# Substitutions in an antibody Fv against a Bacillales cytosolic protein

The starting design is an antibody Fv that sits across a largely helical face of its target, a cytosolic protein from Bacillales. No experiment stands behind the structures or binding outcomes here; all are predictions.

Target: MKNNVSSLQRQNQIFQAEQSIEHAHQAINDALSHPQQQTIEHAKNSIEKAEHALSQAADFDNQDAVQLVREQFEQYKQSFKEVSDRS

Starting design: VH: QVQLVQSGAEVKKPGASVKVSCKASGYTFTPYVMHWVRQAPGQGLEWMGRIFANLGTTKYAPRLQDRVTMTRDTSTSTVYMELSSLRSEDTAVYYCARTDSSLLFGQDLFMYWGQGTTVTVSS VL: DVVMTQSPLSLPVTLGQPASISCKSSQSLLYSNAASLLNWFQQRPGQSPRRLIYKASNRDSGVPDRFSGSGSGTDFTLKISRVEAEDVGVYYCMQGLYTPYTFGQGTRLEIK

The two are predicted to dock like this:
């Protein structure tokens, strides 16, 4: 049985994951606008960081808001796939 | 300009099904979540469920999940809500409503509403 | 389910006077350490609902500044500083954190 994860600690993990996803979105938009090796690599790295942060914030309760964050992130990754496939 | 235009009024008998459409225009359809909310005559508002247009993923109110199905057609920018095994207490105005722009940091629910579709269930 | 409790349910107000509506949630609506996911809607007679306030205190574009929202966590208030004739209708609070998303019972605002 895991130790108590406080409601505040859970909310901080969710917030950090959302911030990482927002940063990944910005990096993806940079790669879409300026598709070069550096911008594409930055987007890949930002996606990996967001994936890790989101795994740390895994569903601690039944909140649709967290599920929608996951789905937003999948949408961002889909838009990036077109650029990364061409590089 | 964002518009949500719903299908016309329906009169149904108990036990039938109804399928209400919500056609979106004035924005890029797939990044947004569409919700359905209903209002029985003289009553408050009840959330029925939502569909993410891009992925087609759904979440339904537990009270309705056995009878409600939401789908979308991205080629026509249209969301559908189907309610089966209709009862008289399903008589209501049915609304589609869209979120704002982002699903991060808590989605900003229901800035845009359809005009409503009246469904009357009577024997 | 998260229960949303509004008071009063009936609110007769004299034109030009202030009005205040309370909304209480059975659970905290604070999300991601940043915002309470509480919305306020207005429904004029015969119309679709219209969002007035999102995330407890943010007024939507085009909503008159006489409307304001406040509160955090479980206790929320909608205020109208000077009631106008066009403000007649039913006001709903709604929580957007836990499914099913739930509304208060509604507050019917009338001019007396």
């Amino acid at each position: 049985m895991k130790n108590n994860v406080s409601s505040l600690q859970r909310q901080n993990q969710i917030f950090q994951a959302e911030q990482s996803i927002e940063h990944a979105h910005q990096a993806i938009n940079d790669a879409l606008s300026h598709p070069q090796q550096q911008t594409i690599e930055h987007a890949k790295n930002s996606i990996e960081k967001a994936e890790h942060a989101l795994s740390q914030a895994a569903d601690f309760d039944n909140q649709d808001a967290v599920q929608l964050v996951r789905e937003q992130f999948e949408q961002y990754k889909q838009s990036f796939k077109e650029v990364s496939d061409r590089s | 300009q964002v518009q949500l235009v719903q299908s016309g009024a329906e009169v149904k008998k108990p036990g039938a099904s109804v399928k209400v459409s919500c056609k979106a225009s004035g924005y890029t359809f797939t990044p947004y979540v569409m919700h359905w909310v209903r209002q029985a005559p003289g009553q408050g508002l009840e959330w029925m469920g939502r569909i993410f247009a891009n992925l087609g993923t759904t979440k339904y109110a537990p009270r309705l999940q056995d009878r409600v199905t939401m789908t979308r057609d991205t080629s026509t920018s249209t969301v559908y809500m189907e309610l089966s095994s209709l009862r008289s207490e399903d008589t209501a105005v049915y609304y589609c409503a869209r979120t704002d722009s982002s699903l991060l940091f808590g989605q900003d629910l229901f800035m845009y509403w359809g005009q409503g579709t009246t469904v009357t269930v009577s024997s | 389910d998260v229960v949303m409790t509004q008071s009063p349910l009936s609110l007769p107000v004299t034109l030009g006077q202030p009005a205040s509506i309370s909304c209480k949630s059975s659970q905290s609506l604070l999300y991601s350490n940043a915002a309470s996911l509480l919305n306020w809607f207005q429904q004029r007679p015969g119309q679709s609902p219209r969002r007035l306030i999102y995330k407890a205190s943010n007024r939507d574009s085009g909503v008159p500044d006489r409307f304001s929202g406040s509160g955090s966590g479980t206790d929320f208030t909608l205020k109208i500083s000077r009631v106008e004739a066009e403000d007649v209708g039913v006001y709903y609070c709604m929580q957007g954190l836990y499914t099913p998303y739930t509304f208060g019972q509604g507050t019917r605002l009338e001019i007396k």

Numbering is sequential along each chain, and residues without a VH or VL label belong to the target. In CDR-H3, VH Leu103, VH Leu104 and VH Phe105 cover a surface that includes Phe15, Ile21, Leu68 and Val69. Around them, three target carboxylates find polar partners. Glu18 accepts hydrogen bonds from VL Tyr31, VL Ser32 and the VH Phe105 backbone, Asp64 pairs with VH Arg50 and VL Tyr101, and Glu71 bonds to VH Thr57.

1. VH Arg50Lys replaces an arginine that forms a salt bridge with Asp64 and rests against Leu68. If you make this substitution, predicted binding drops sharply. The mutant cannot be placed reliably on the target. Since lysine keeps the charge, the reach and hydrogen-bonding geometry of the guanidinium group probably matter.

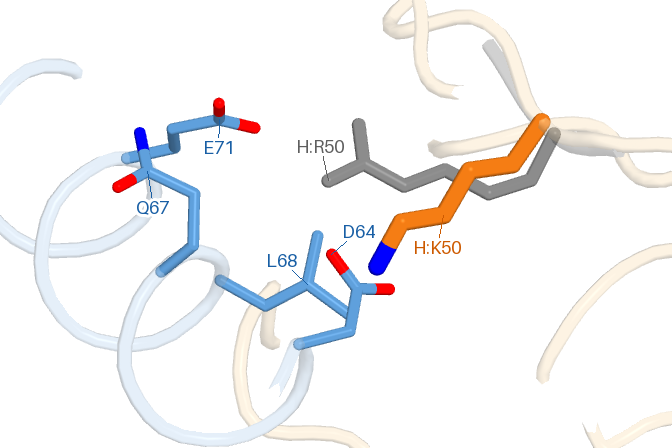
VH Arg50Lys near Asp64, Leu68 and Glu71, with the old side chain gray, the new one orange and target residues blue. Throughout, dashed lines are the polar contacts of just the one model drawn; some don't hold up in repeat predictions, and the text doesn't count them.

2. VH Pro31His + VL Tyr31Ile + VL Tyr98Arg alters three loops. The proline grazes Gln75, VL Tyr31 lies against Ile14 and Ala65 while bonding to Glu18, and VL Tyr98 touches Gln63. The effect on computed binding, judged against the starting design, is a large reduction. No dependable pose emerges, and although the lost tyrosines are plausible causes, the substitutions cannot be separated.

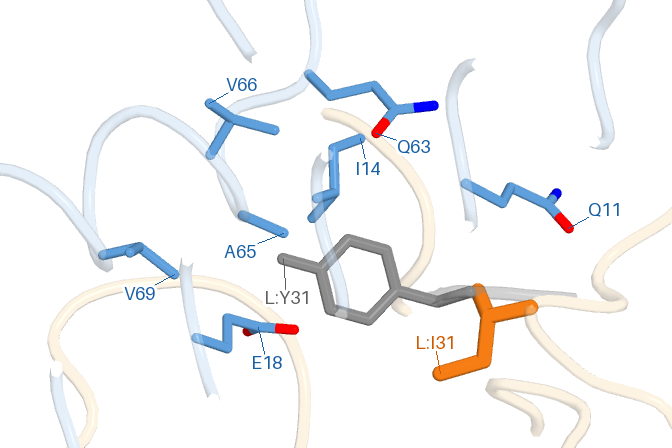
VL Tyr31Ile beside target Ile14, Glu18 and Ala65.

3. VL Tyr101Pro removes a hydrogen-bond partner of Asp64. As a variant of the current lead, still the starting design, this is predicted to be a much weaker binder. Its placement is uncertain. Proline cannot supply the bond and may also distort CDR-L3.

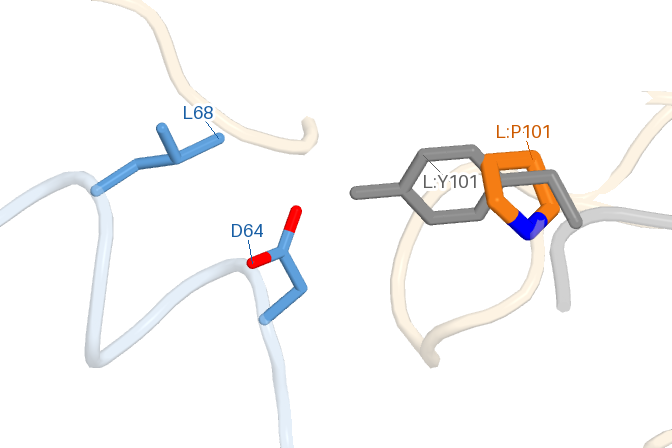
VL Tyr101Pro with target Asp64 and Leu68.

4. VL Tyr101Lys exchanges the same Asp64-bonded tyrosine for a positive side chain. Against the target, this makes for a far worse binder in the model, with no settled pose. A complementary charge apparently cannot stand in for a hydroxyl held on a rigid ring.

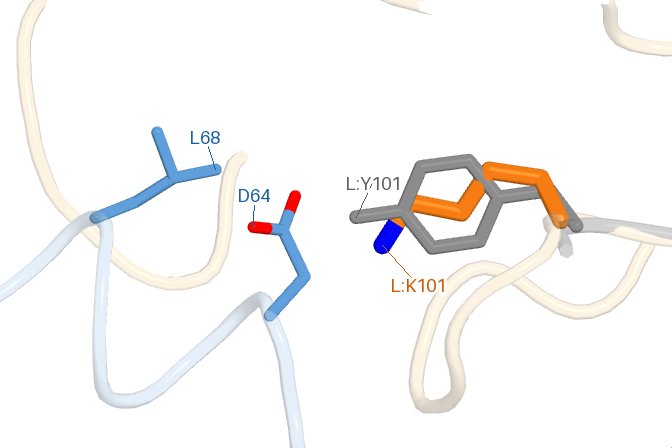
VL Tyr101Lys with target Asp64 and Leu68.

5. VH Leu55Gly + VL Ser32Ala + VL Ala35Ile changes a leucine lying against Glu71, a serine that touches Phe15 and bonds to Glu18, and an alanine with no consistent target contact. Given these substitutions, the model would expect diminished binding. There is no trustworthy pose to explain why. Glycine could loosen CDR-H2, or isoleucine could crowd CDR-L1.

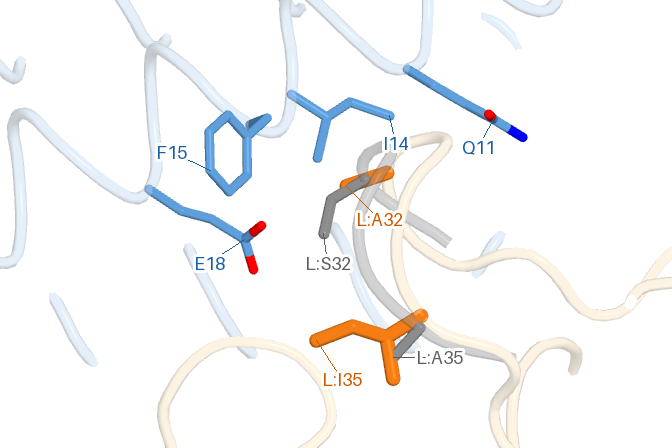
VL Ser32Ala + VL Ala35Ile near target Ile14, Phe15 and Glu18.

6. VH Gln107Ala + VL Tyr31Phe + VL Tyr101Trp replaces a glutamine resting on Leu68 and the tyrosines bonded to Glu18 and Asp64. With these in place, the binder is predicted to fall well short of the current lead. The binding mode is unresolved. Both VL positions stay aromatic but lose their hydroxyls, which may account for part of the loss.

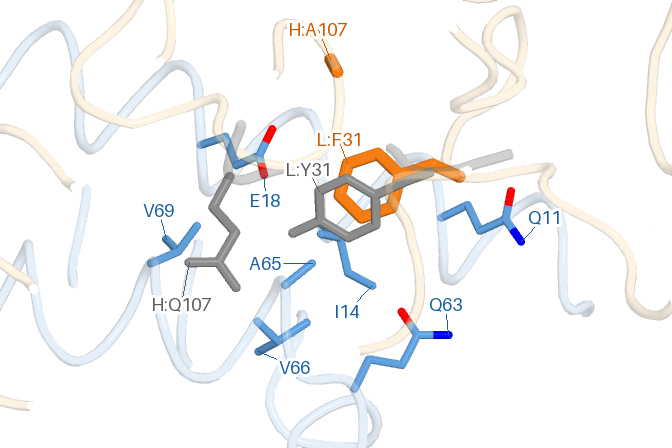
VL Tyr31Phe + VH Gln107Ala with target Ile14, Glu18, Ala65 and Val69.

7. VH Asn54Gly + VH Leu55Lys + VH Gln107Ser changes residues that, respectively, brush Gln75, lean on Glu71 and cover Leu68. If you make all three, predicted binding goes down steeply, and no clear pose remains. Lysine offers a charge near Glu71, but any benefit may be outweighed by lost packing there or over Leu68.

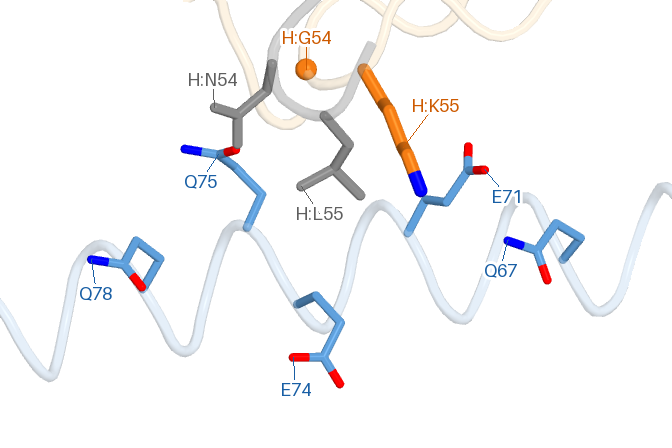
VH Leu55Lys + VH Asn54Gly near target Glu71, Glu74 and Gln75.

8. VH Pro31Asn + VH Leu55Thr + VH Gln107Ser alters the proline at the edge of Gln75 and, again, the side chains on Glu71 and Leu68. The modelled effect on binding, relative to the current lead, is a large reduction. The new contacts cannot be read reliably. This mutant and the previous one both lose VH Leu55 and VH Gln107, which casts suspicion on those changes without isolating either.

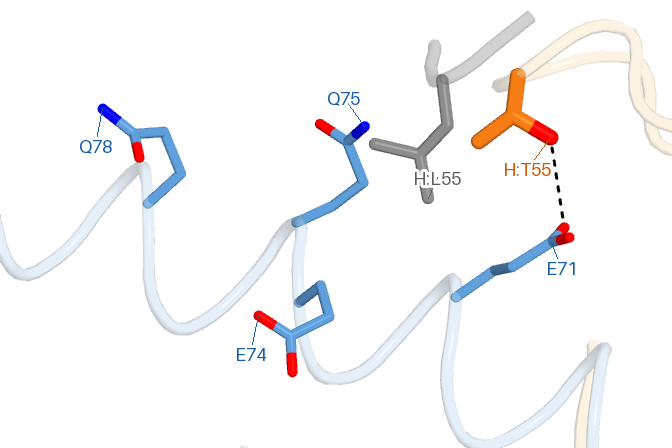
VH Leu55Thr near target Glu71, Glu74, Gln75 and Gln78.

9. VL Tyr31Phe removes only the hydroxyl bonded to Glu18, keeping the ring that meets Ile14 and Ala65. As a variant of the current lead, it is computed to be a much weaker binder, and it has no well-defined pose. So small a chemical change points to the hydrogen bond as an important anchor.

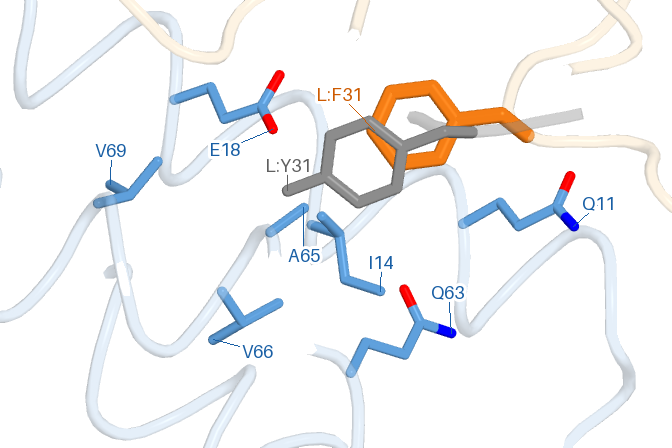
VL Tyr31Phe beside target Ile14, Glu18 and Ala65.

10. VL Ser32Ala, now alone, removes the neighbouring hydroxyl, from the serine that bonds to Glu18 and touches Phe15. Against the target, this makes for a far better predicted binder, and it becomes the current lead. The alanine nestles against Ile14 and Phe15, and its backbone hydrogen-bonds to Gln11. Elsewhere, VL Leu97 gains a backbone-to-backbone bond with Asp64, VL Tyr101 closes in on that aspartate, and VH Leu103 reaches Glu71, while VH Leu55 eases off Glu71 and VH Phe105 leaves Gln19. A methyl group probably suits this nonpolar patch better, and Glu18 still has other partners. The loss in mutant 5 therefore seems to arise from the accompanying substitutions.

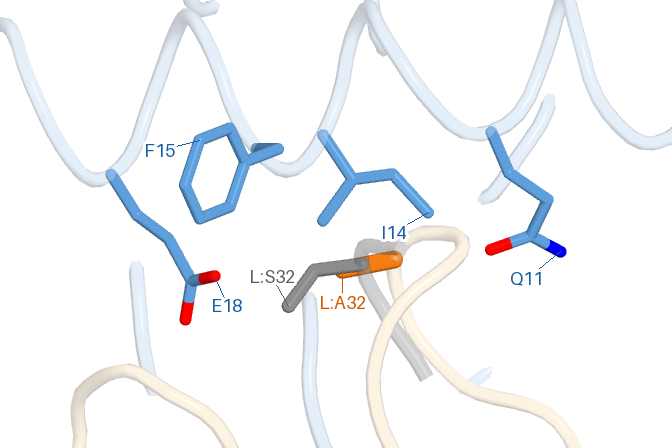
VL Ser32Ala among target Gln11, Ile14, Phe15 and Glu18.

11. VH Phe105Arg replaces a residue whose ring lies against Phe15 and Glu18 and whose backbone bonds to Glu18. Given this substitution, the model would expect greatly diminished binding. The arginine finds no lasting contact and the pose shifts, with VH Leu103 leaving Leu68 and Glu71 for Ala65. Despite the nearby glutamates, this spot appears to need nonpolar packing more than charge.

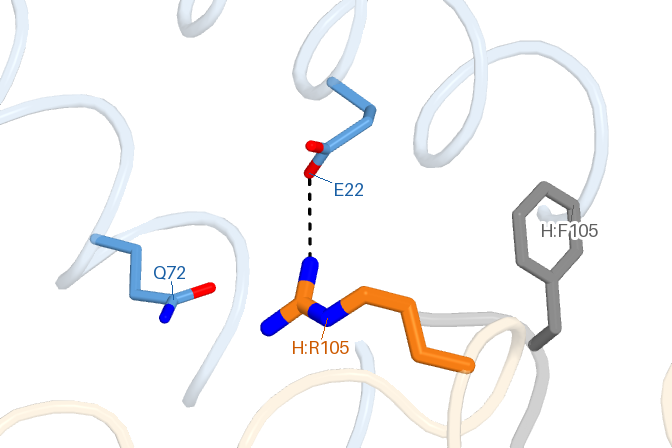
VH Phe105Arg with target Glu22 and Gln72.

12. VL Tyr31Leu puts an aliphatic side chain where tyrosine contacts Ile14, Glu18 and Ala65. With it in place, the binder is predicted to underperform the current lead by a wide margin, and its orientation is uncertain. Like isoleucine and phenylalanine, leucine has no hydroxyl for Glu18, which is the likely common deficit.

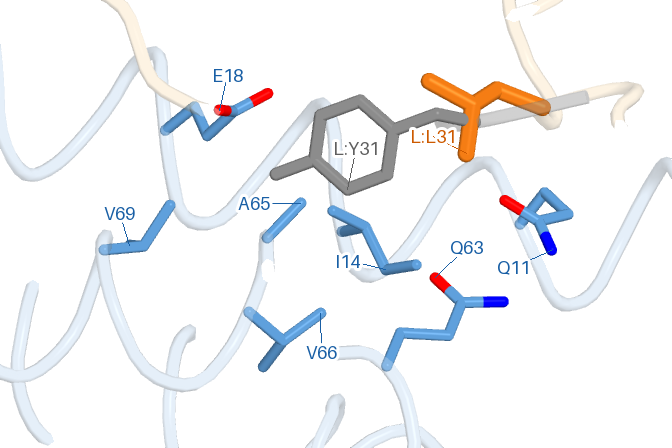
VL Tyr31Leu beside target Ile14, Glu18 and Ala65.

13. VH Asn54His + VH Leu55Tyr + VH Leu103Tyr introduces three rings. In the current lead, the asparagine rests on Gln75, VH Leu55 skims Glu71 and Glu74, and VH Leu103 fits against Leu68, Glu71 and Gln72, with a backbone bond to Gln72. If you make these substitutions, computed binding falls a long way. No convincing pose results. The added bulk may be too much along one helix, though no single ring can be blamed.

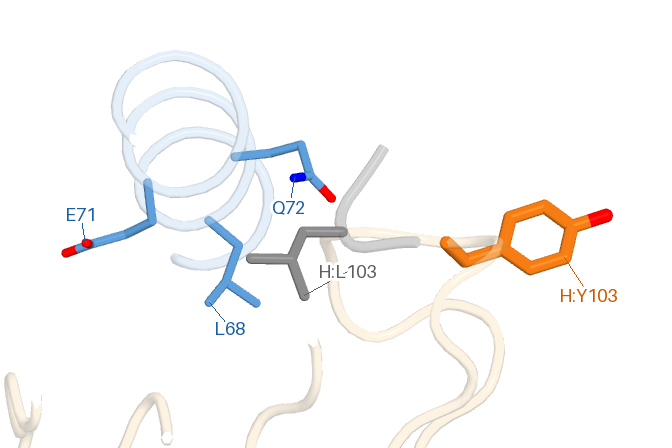
VH Leu103Tyr with target Leu68, Glu71 and Gln72.

14. VH Phe105Met + VH Gln107Ser + VL Ala32Ser changes the ring on Phe15 and Glu18, the glutamine on Leu68, and the alanine on Ile14 and Phe15. The effect on predicted binding, judged against the current lead, is a large reduction, with the contacts left undefined. Restoring VL Ser32 undoes the gain of mutant 10 and might suffice, so this says little about methionine itself.

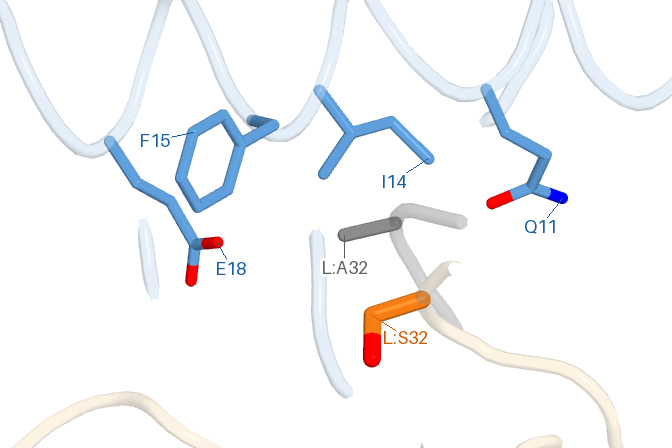
VL Ala32Ser among target Gln11, Ile14, Phe15 and Glu18.

15. VH Pro31Asn + VH Asn54Gly + VH Thr99Gly replaces the proline grazing Gln75, the asparagine resting on it, and a CDR-H3 threonine with no regular target contact. This variant is predicted to be a stronger binder than the current lead, and all three substitutions are carried forward. The new residues at VH 31 and 54 only brush Gln75, and VH Gly99 still makes no steady contact. The gains lie nearby: the VH Thr30 backbone bonds to Gln75, VH Arg50 adds a salt bridge to Glu71, and VH Leu55 settles against Glu71 as VH Thr57 loses its packing there. The loops may be freer to fit the helix, but the credit belongs to the set.

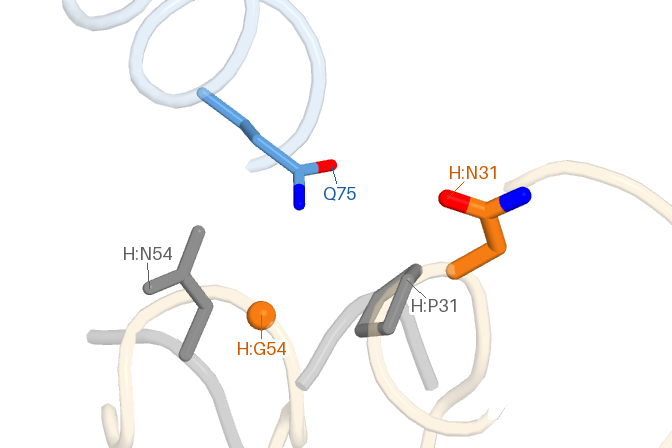
VH Asn54Gly + VH Pro31Asn near target Gln75.

16. VH Leu103Ser + VL Ala32His + VL Asn33Tyr changes residues that now contact Leu68 and Gln72, Ile14, and Leu8, respectively. Against the target, this makes for a far worse binder in the prediction. The serine only grazes Glu22, the histidine makes glancing contact with Gln11, Phe15 and Glu18, and the tyrosine backbone bonds to Gln11. VH Val33 and VH Phe52 pick up Leu68 and Gln72, but VH Leu104 loses Ile21 and Gln72, and VH Phe105 loses its bond to Glu18. A thinner hydrophobic centre and a bulkier CDR-L1 may together unseat CDR-H3.

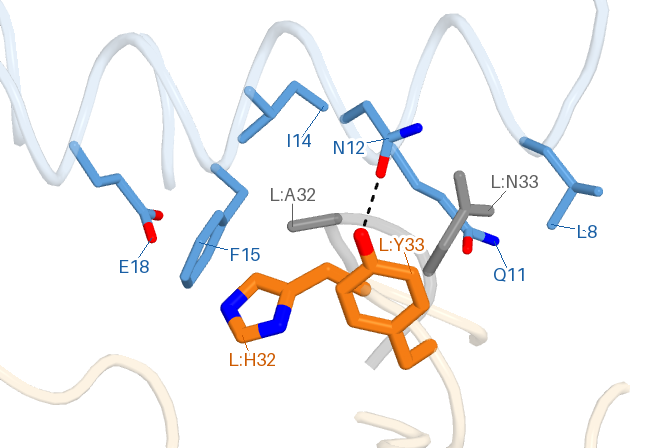
VL Ala32His + VL Asn33Tyr with target Leu8, Gln11, Ile14, Phe15 and Glu18.

17. VL Asn33Asp turns the amide lying against Leu8 into a carboxylate of similar size. Given this substitution, the model would expect severely diminished binding. The aspartate barely reaches Leu8, Gln11 and Asn12. Further away, VH Leu103 gives up Leu68 and its bond to Gln72 for a contact with Glu22, and VH Leu104 loses Ile21, although VH Phe52 gains Gln72. Negative charge is probably unwelcome against this acidic target, but the local contacts do not explain how the disturbance reaches CDR-H3.

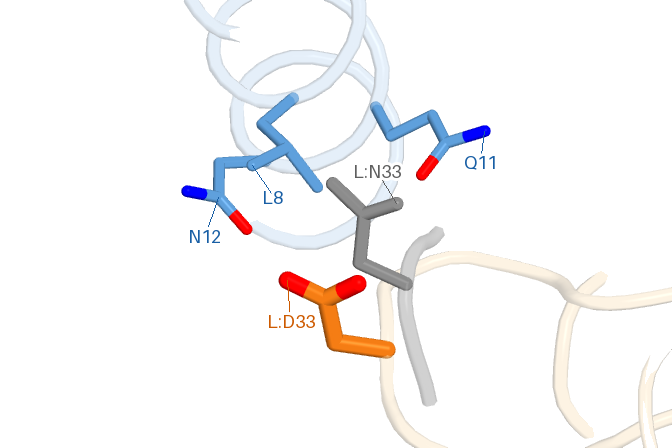
VL Asn33Asp near target Leu8, Gln11 and Asn12.

The best design overall is mutant 15, which carries VH Pro31Asn + VH Asn54Gly + VH Thr99Gly + VL Ser32Ala. It is predicted to bind far better than the starting design, and its interface is modelled with confidence.

Final design: VH: QVQLVQSGAEVKKPGASVKVSCKASGYTFTNYVMHWVRQAPGQGLEWMGRIFAGLGTTKYAPRLQDRVTMTRDTSTSTVYMELSSLRSEDTAVYYCARGDSSLLFGQDLFMYWGQGTTVTVSS VL: DVVMTQSPLSLPVTLGQPASISCKSSQSLLYANAASLLNWFQQRPGQSPRRLIYKASNRDSGVPDRFSGSGSGTDFTLKISRVEAEDVGVYYCMQGLYTPYTFGQGTRLEIK

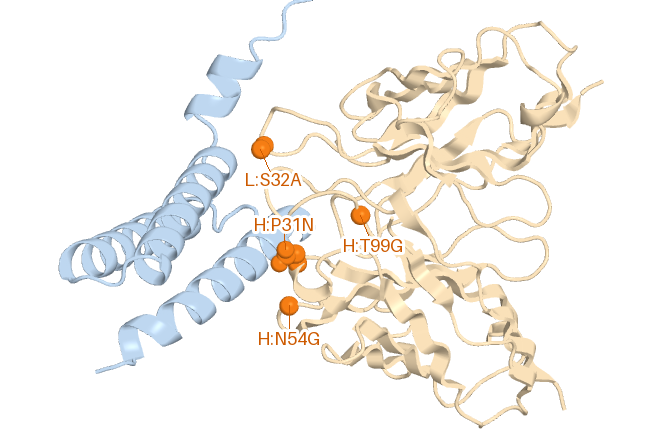
The whole final complex, with the target pale blue, the binder pale orange and side chains that differ from the start as orange spheres.

The predictions favor a hydrophobic centre surrounded by precisely placed partners for the target's carboxylates. The centre is VH Leu103, VH Leu104 and VH Phe105, covering Phe15, Ile21, Leu68 and Val69. The polar anchors are arginine at VH 50 for Asp64 and Glu71, tyrosine at VL 31 for Glu18, and tyrosine at VL 101 for Asp64. At the rim, the model prefers a small nonpolar alanine at VL 32, a neutral amide at VL 33 and, as a group, asparagine at VH 31 with glycines at VH 54 and 99. VH Leu55 and VH Gln107 seem worth keeping, though they, like VH Leu103, are changed only in combinations.

The same predictions argue against removing the anchoring hydroxyls, placing an acid at VL 33, or trading a well-fitted ring for a positive charge simply because the target is acidic.